# Substitutions in a minibinder for hypoxanthine phosphoribosyltransferase

The target was hypoxanthine phosphoribosyltransferase from an unclassified member of the Planctomycetota.

Target sequence: MEVPIRTIISAEEIQRRVQELGEKITQDYQGCELDVVGVLKGCMMFMSDLTRHIDLPMTCDFLRVSSYGNGQVSSGVVRFDFDVTQPITGKHVLLIEDIIDTGLTMKYLLDNLKARRPASLRVCSLLHKPSNTREEFPIDYLGFTIPNVFVLGYGMDYEGRFRNLPFIGVLETEKTDSSLES

Starting binder sequence: SKSDDEIKAILDKLIEKFKKDSDNPDALNYIIFLRIMIEYIDQGKKWDGILKYFAKLPKKFADIVKAFVAAN

Structure prediction before any mutation:
């Protein structure tokens, strides 16, 4: 059964913004070699497109984190399912995320990586939900701001599915009498 | 007061206006917000509640939308 999906960011809009971000990163890091680190699994589509717009010497690496014990990030402490494959000490690290919501997971990750003494550490996120922010830190490169809405596509999943959609969308739901007032 | 269909039609006009606003660096993100507003209307959310919700985000956006809907 096909699930109806409303597009909120088209494939063309994503690619235009990704090109803009890659050009800005290229400009900002002139003369540097970049270590681009993707936070799996949601980053996969974004990072693949973004890095092809960064005209600098670079390496690509990955890590994956999950919450301890209950499937949710508890007070911002996370488990590394696996870590980067190469040391980051002394490198210019650009961390790639699909979406920053509360910032709890990302803040923990940034603190951990900073302790490894990279030459620099910056954050690139495709999406940000500022209404849910619990931990504040600079997002150095941001694709789009969205309200607190569940999204899927372009690497982001619902129950393991829809990552392969070339756009970002929301599942359409039946109309209700509910309101946003609370 | 305007019906849900009337409001959605006005939001579609504003989307088209922002698509043509090449000098506005915020235009694309405003288009995204307008599409989400239309989705919320289709979910049965009330227009006044939708406006209040988006006023918590960039306040300028909600003011632009409110003025545009009132003028149309």
């Amino acid at each position: 059964m096909e699930v109806p999906i409303r597009t909120i960011i088209s494939a063309e809009e994503i690619q235009r913004r990704v090109q803009e971000l890659g050009e800005k990163i290229t400009q900002d890091y002139q003369g540097c070699e970049l270590d681009v680190v993707g936070v799996l699994k949601g980053c996969m589509m974004f990072m693949s497109d973004l890095t092809r717009h960064i005209d600098l010497p670079m390496t690509c690496d990955f890590l994956r984190v999950s919450s301890y014990g209950n499937g949710q990030v508890s007070s911002g402490v996370v488990r590394f399912d696996f870590d980067v494959t190469q040391p980051i000490t002394g490198k210019h690290v650009l961390l790639i995320e699909d979406i920053i919501d509360t910032g709890l997971t990302m803040k923990y990750l940034l603190d951990n990586l900073k302790a490894r003494r990279p030459a620099s550490l910056r954050v690139c996120s495709l999406l940000h939900k500022p209404s849910n922010t619990r931990e504040e830190f600079p997002i150095d490169y941001l694709g789009f701001t969205i309200p607190n809405v569940f999204v899927l596509g372009y690497g982001m999943d619902y129950e393991g599915r829809f990552r392969n959609l070339p756009f970002i969308g929301v599942l359409e739901t039946e109309k209700t009498d509910s309101s946003l007032e609370s | 007061s305007k019906s849900d269909d009337e409001i959605k039609a006005i939001l579609d006009k504003l989307i088209e206006k922002f698509k043509k606003d090449s000098d506005n660096p915020d235009a694309l993100n405003y288009i995204i917000f307008l599409r989400i507003m239309i989705e919320y209307i289709d979910q049965g959310k009330k227009w006044d509640g939708i406006l209040k919700y988006f006023a918590k985000l960039p306040k300028k956006f909600a003011d632009i939308v409110k003025a545009f809907v009132a003028a149309n």

Every structure and outcome below was predicted by computer, not measured in a laboratory.

## 1. Tyrosine in place of Arg35

Arg35, on the binder's second helix, lay against target Ile8, hydrogen-bonded to its backbone and formed a salt bridge with target Glu13. Modelling tyrosine here suggested far poorer binding, and the starting design was kept. The mutant could not be placed reliably on the target. A rigid, neutral ring probably could not replace a long, positive side chain that reached both a backbone and an acid.

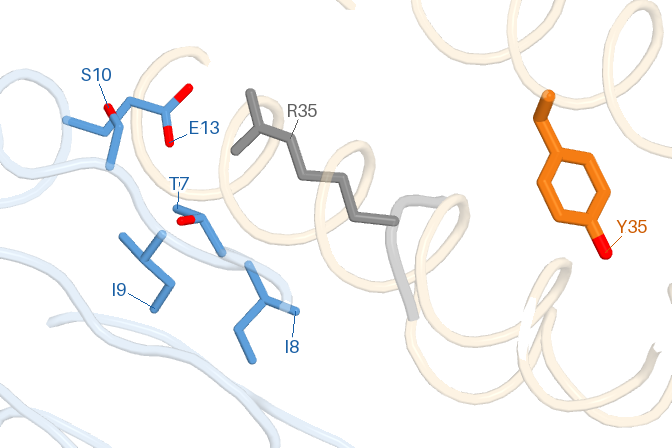
Tyrosine (orange) in place of Arg35 (gray), laid onto the earlier pose near target Ile8 and Glu13 (blue). Each close-up shows one of several predicted models, with close polar atoms joined by dashes; the description keeps to bonds found in a majority of the models.

## 2. Aspartate in place of Pro58

Pro58, in a binder loop, had no lasting contact with the target. With aspartate there, the predicted strength of binding grew, and this mutant became the best design so far. Asp58 also stayed clear of the target, so contacts did not explain the gain.

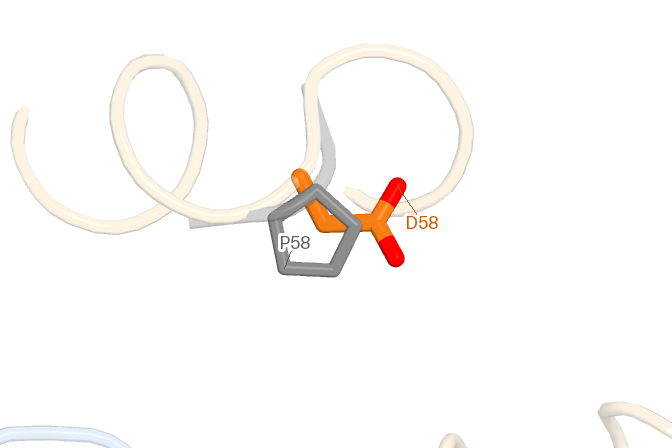
Aspartate in place of Pro58, with no target residue close enough to draw.

## 3. Glutamate in place of Phe33

Phe33, on the binder's second helix, covered Thr145, Ile146 and Pro147 in a target loop. Glutamate produced much weaker predicted binding and was discarded. Glu33 did not engage the loop, while binder Asn29 lost its hold on target Thr145 and binder Leu57 left target Pro130. This largely nonpolar patch probably offered nothing to repay the cost of taking a charged group out of water.

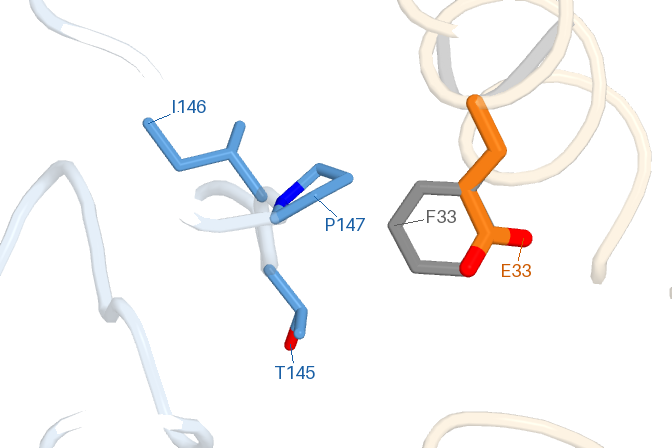
Glutamate in place of Phe33, beside target Thr145, Ile146 and Pro147.

## 4. Alanine in place of Asp5, glutamine in place of Asp42

Asp5, on the binder's first helix, made no regular target contact, while Asp42, on the second, formed a salt bridge with target Arg6. The pair was a predicted regression from the best design so far and was dropped. Ala5 remained off the interface, and Gln42 hydrogen-bonded to Arg6 without the charge pairing. The cost could not be assigned to either substitution.

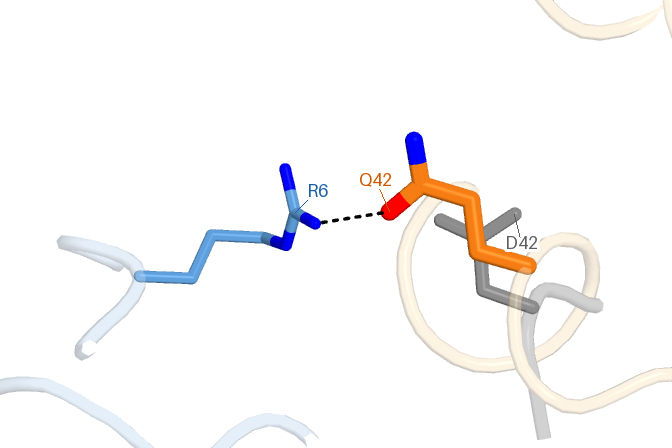
Glutamine in place of Asp42, beside target Arg6.

## 5. Histidine in place of Leu28, lysine in place of Arg35

On the binder's second helix, Leu28 rested against target Glu13 and Phe144, and Arg35 linked target Ile8 and Glu13. Modelling both substitutions suggested far poorer binding, so neither was kept.

His28 touched target Arg17 and Phe144 and hydrogen-bonded to the backbone of Gly143. Lys35 preserved arginine's hydrogen bond and salt bridge but no longer lay against Ile8. A more polar residue at 28, the loss of arginine's broad, flat end at 35, or both may have been responsible.

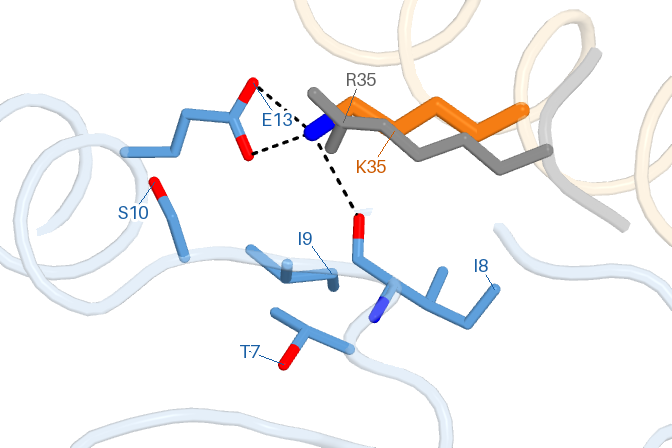
Lysine in place of Arg35, near target Ile8 and Glu13.

## 6. Aspartate in place of Gly44

Gly44 sat in the loop after the binder's second helix, without a persistent target contact. For the aspartate mutant, predicted binding strength shrank sharply, and glycine stayed. Asp44 gained no partner, yet binder Asn29 and Leu57 lost their contacts with target Thr145 and Pro130, respectively. Glycine allows backbone angles that other residues find costly, so replacing it may have strained the turn.

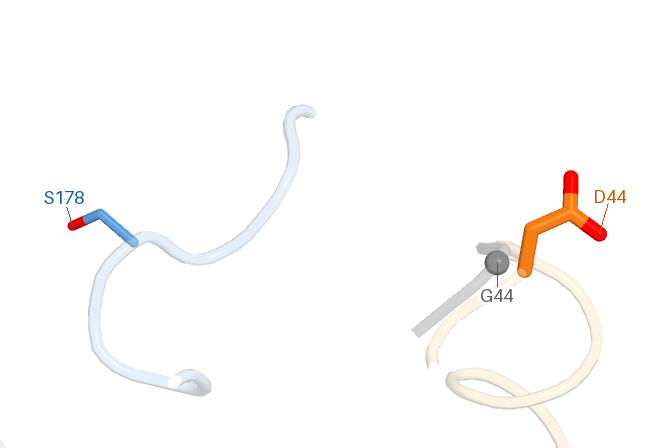
Aspartate in place of Gly44, near target Ser178.

## 7. Tyrosine in place of Phe33

This substitution added a hydroxyl to the binder ring that covered target Thr145, Ile146 and Pro147. It produced weaker predicted binding and was not adopted. Tyr33 still met Ile146 and Pro147, but both it and binder Asn29 lost touch with Thr145, and binder Leu57 left target Pro130. The longer side chain may have been too much for this space.

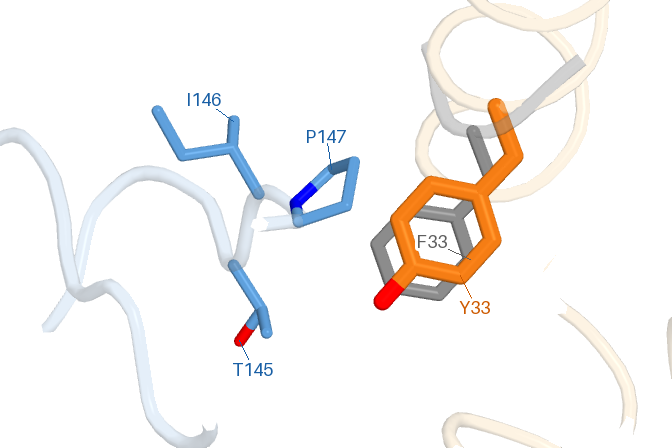
Tyrosine in place of Phe33, beside target Thr145, Ile146 and Pro147.

## 8. Alanine in place of Ile32

Ile32, on the binder's second helix, nestled against target Ile9 and Phe144. Alanine was a predicted improvement, and this mutant, which retained Asp58, became the best design so far.

Ala32 touched only Ile9, and binder Phe33 lost contact with target Ile146, but binder Leu28 now also reached Arg16 and Arg17 on a target helix. Removing a branched side chain may have let the binder settle into a better position. Alanine also favors helix formation.

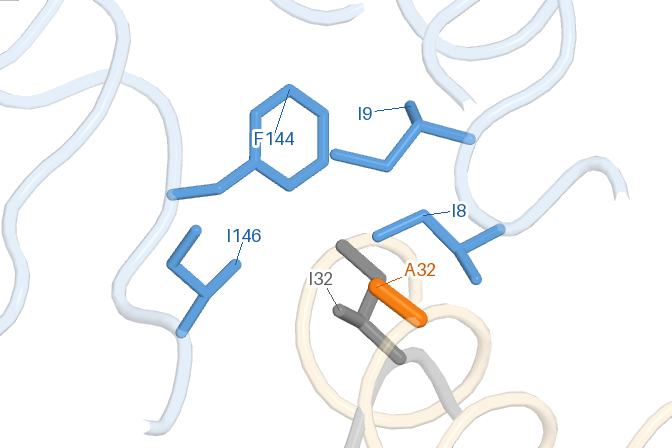
Alanine in place of Ile32, among target Ile8, Ile9, Phe144 and Ile146.

## 9. Lysine in place of Glu39, arginine in place of Lys56

Glu39, on the binder's second helix, lay against target Arg6 and Val170. It formed a salt bridge with Arg6 but also sat near the like charge of target Glu172. Lys56, on the third helix, only grazed target Ser182.

Modelling the pair suggested far poorer binding, and both were dropped. No dependable arrangement of the complex emerged. Repulsion between Lys39 and Arg6 was a plausible cause, although this mutant did not separate the substitutions.

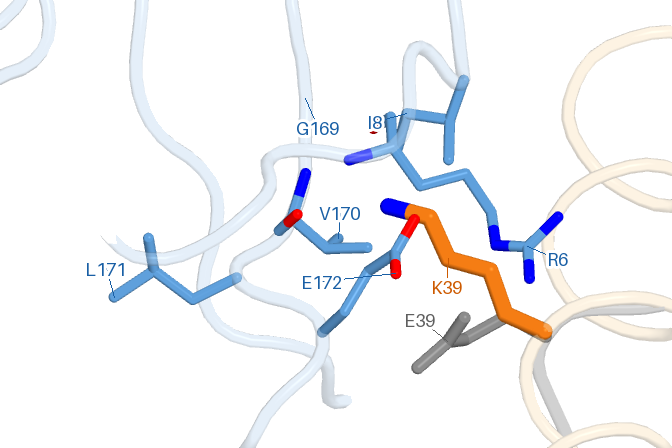
Lysine in place of Glu39, laid onto the earlier pose near target Arg6, Val170 and Glu172.

## 10. Asparagine in place of Phe33, tyrosine in place of Glu39

Binder Phe33 now touched target Thr145 and Pro147, while binder Glu39 still sat by target Arg6, Val170 and Glu172. With both replaced, the predicted strength of binding grew, and this mutant became the best design so far.

Asn33 hydrogen-bonded to the backbone of Thr145. Tyr39 lay against target Arg6, Val149 and Val170 and hydrogen-bonded to the backbone of target Leu171. Binder Tyr40, Asp42 and Leu57 gained close contact with target Pro147, Arg6 and Ile146, respectively. A neutral ring plausibly suited the valines and removed the repulsion from Glu172, but neither substitution was tested alone.

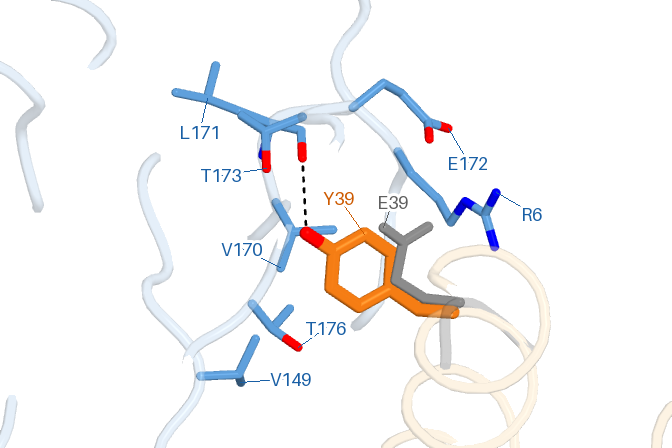
Tyrosine in place of Glu39, among target Arg6, Val149, Val170, Leu171 and Glu172.

## 11. Phenylalanine in place of Asn29, histidine in place of Ile31

On the binder's second helix, Asn29 touched target Phe144 and hydrogen-bonded to the backbone of Thr145, while Ile31 just brushed target Glu13. Together the substitutions produced much weaker predicted binding and were discarded. The mutant had no well-defined position on the target. Phenylalanine's side chain could not supply that hydrogen bond and may have crowded the loop, though His31 could also have contributed.

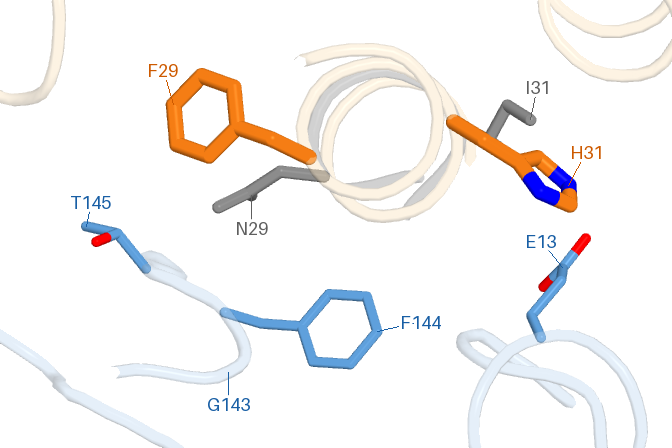
Phenylalanine in place of Asn29 and histidine in place of Ile31, laid onto the earlier pose near target Glu13, Phe144 and Thr145.

## 12. Leucine in place of Asn33

Binder Asn33 hydrogen-bonded to the backbone of target Thr145. Leucine brought essentially no predicted change from the best design so far, so asparagine stayed. Leu33 only skimmed target Thr145, Ile146 and Pro147, and binder Leu28 lost contact with target Phe144. The hydrogen bond therefore seemed dispensable, hinting that Tyr39 mattered more in mutant 10.

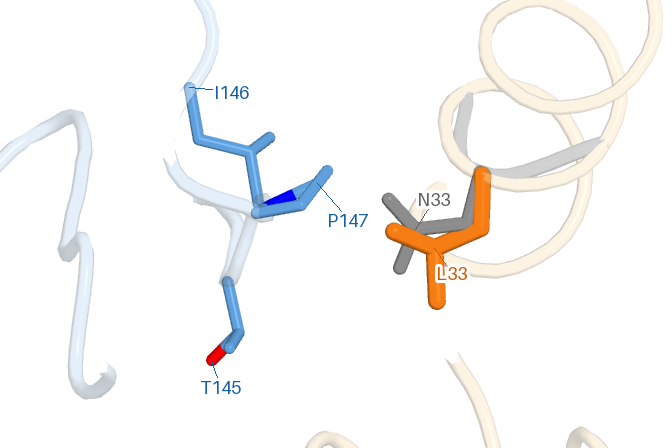
Leucine in place of Asn33, beside target Thr145, Ile146 and Pro147.

## 13. Tyrosine in place of Lys45, arginine in place of Lys56

Lys45, in a binder loop, hydrogen-bonded to target Thr176, while binder Lys56 no longer had a regular partner. Modelling the pair suggested roughly unchanged binding, and neither was adopted.

Tyr45 leaned against target Ser178 and Leu180, and Arg56 hydrogen-bonded to the backbone of target Glu181. These contacts near the target's C-terminus apparently added little overall. Arg56 being tolerated here also made Lys39 the likelier culprit in mutant 9.

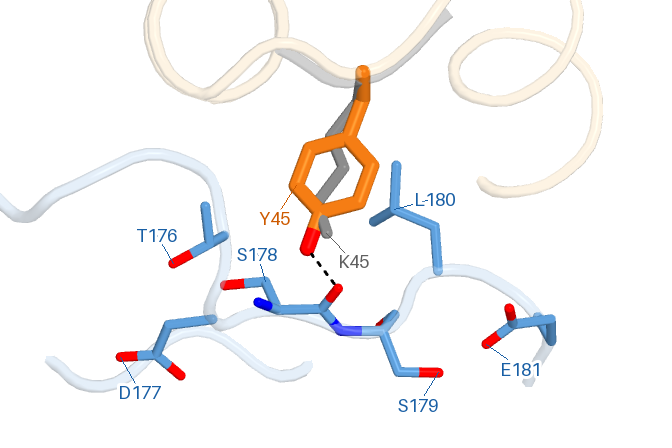
Tyrosine in place of Lys45, near target Thr176, Ser178 and Leu180.

## 14. Glutamine in place of Leu28

Binder Leu28 nestled among target Glu13, Arg16, Arg17 and Phe144. For the glutamine mutant, predicted binding strength shrank, and leucine stayed. Gln28 touched Arg16 and hydrogen-bonded to it and to the backbone of Glu13, but left Arg17 and Phe144. The site probably preferred a nonpolar group against the aromatic ring and the carbon stems of the charged residues.

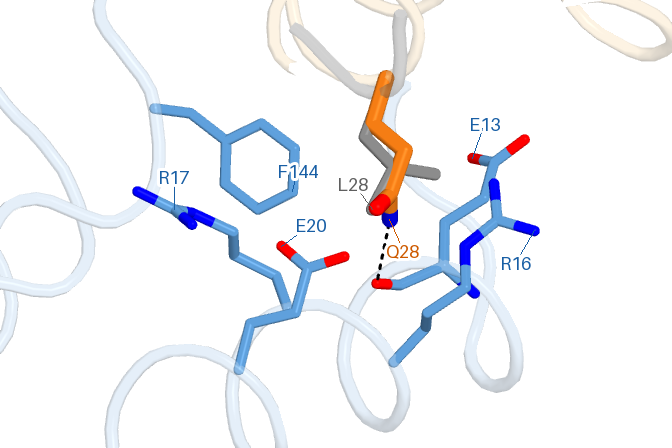
Glutamine in place of Leu28, among target Glu13, Arg16, Arg17 and Phe144.

## 15. Valine in place of Lys45

This substitution removed the binder side chain that hydrogen-bonded to target Thr176. It produced essentially unaltered predicted binding, and lysine was retained. Val45, like tyrosine before it, met target Ser178 and Leu180. Such different side chains faring alike suggested an undemanding position.

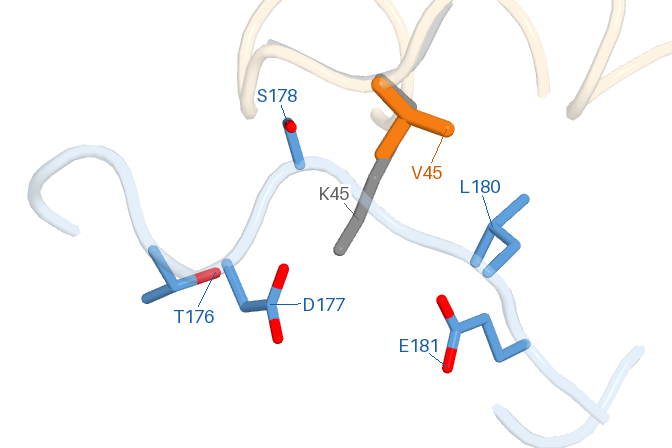
Valine in place of Lys45, near target Thr176, Ser178 and Leu180.

## 16. Alanine in place of Asp42, histidine in place of Tyr53

Binder Asp42 lay against target Arg6 and formed a salt bridge with it. Tyr53, on the binder's third helix, touched target Pro147, Leu180 and Ser182 and hydrogen-bonded to the backbone of Asn148. The pair was predicted to be about level with the best design so far and was not carried forward.

Ala42 scarcely reached Arg6, while His53 kept Leu180 and hydrogen-bonded to the backbone of target Glu181. Unless the substitutions offset each other, neither original side chain was essential, so the lost salt bridge was an uncertain explanation for mutant 4.

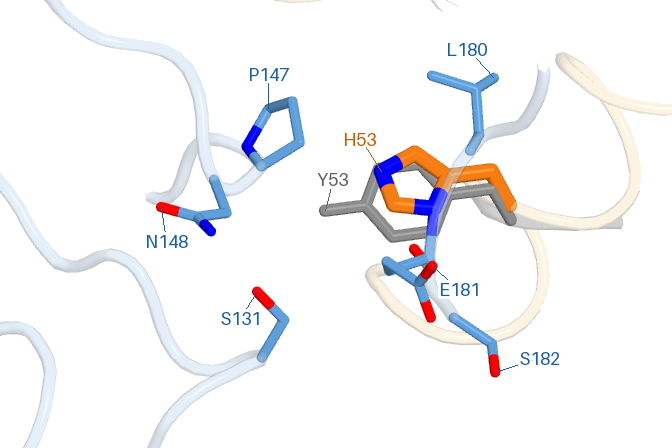
Histidine in place of Tyr53, near target Pro147, Asn148, Leu180 and Glu181.

## What the target wants from a binder

The best design overall was mutant 10, carrying Asp58, Ala32, Asn33 and Tyr39. Its interface was modelled with confidence, and its predicted binding was far better than that of the starting design.

Final binder sequence: SKSDDEIKAILDKLIEKFKKDSDNPDALNYIANLRIMIYYIDQGKKWDGILKYFAKLDKKFADIVKAFVAAN

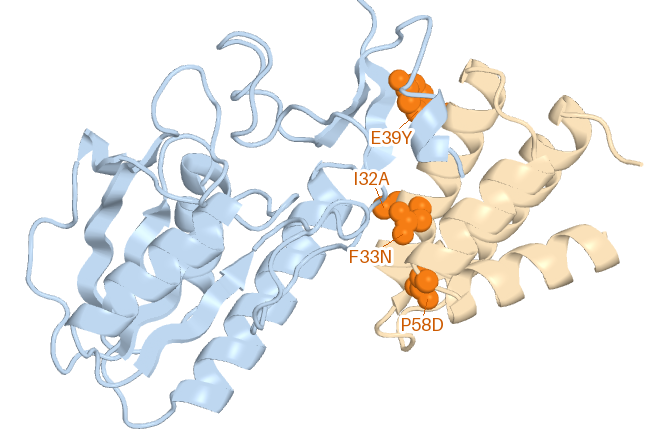
The final complex, with the target pale blue, the binder pale orange and the side chains that differ from the start as orange spheres.

The binder's second helix carried most of the interface. Along it, the predictions favored nonpolar leucine at 28 against target Phe144, small alanine at 32 beside target Ile9, and arginine at 35 linking target Ile8 and Glu13. With less certainty, since these were changed only in pairs, they favored asparagine at 29 for the backbone of target Thr145 and tyrosine at 39 among target Arg6, Val149 and Val170. Position 33 accepted either asparagine or leucine, both neutral and modest in size.

Binder Ile36, Tyr40, Phe54 and Leu57 surrounded target Pro147 with largely nonpolar side chains, but were never varied. In the binder's loops, the predictions favored glycine at 44 and aspartate at 58. Position 45 appeared tolerant, as did 42, 53 and 56 in paired substitutions.

The predictions argued against glutamine at 28, glutamate or tyrosine at 33, tyrosine at 35 and aspartate at 44, and probably against a bulky ring at 29 or a positive charge at 39 facing target Arg6.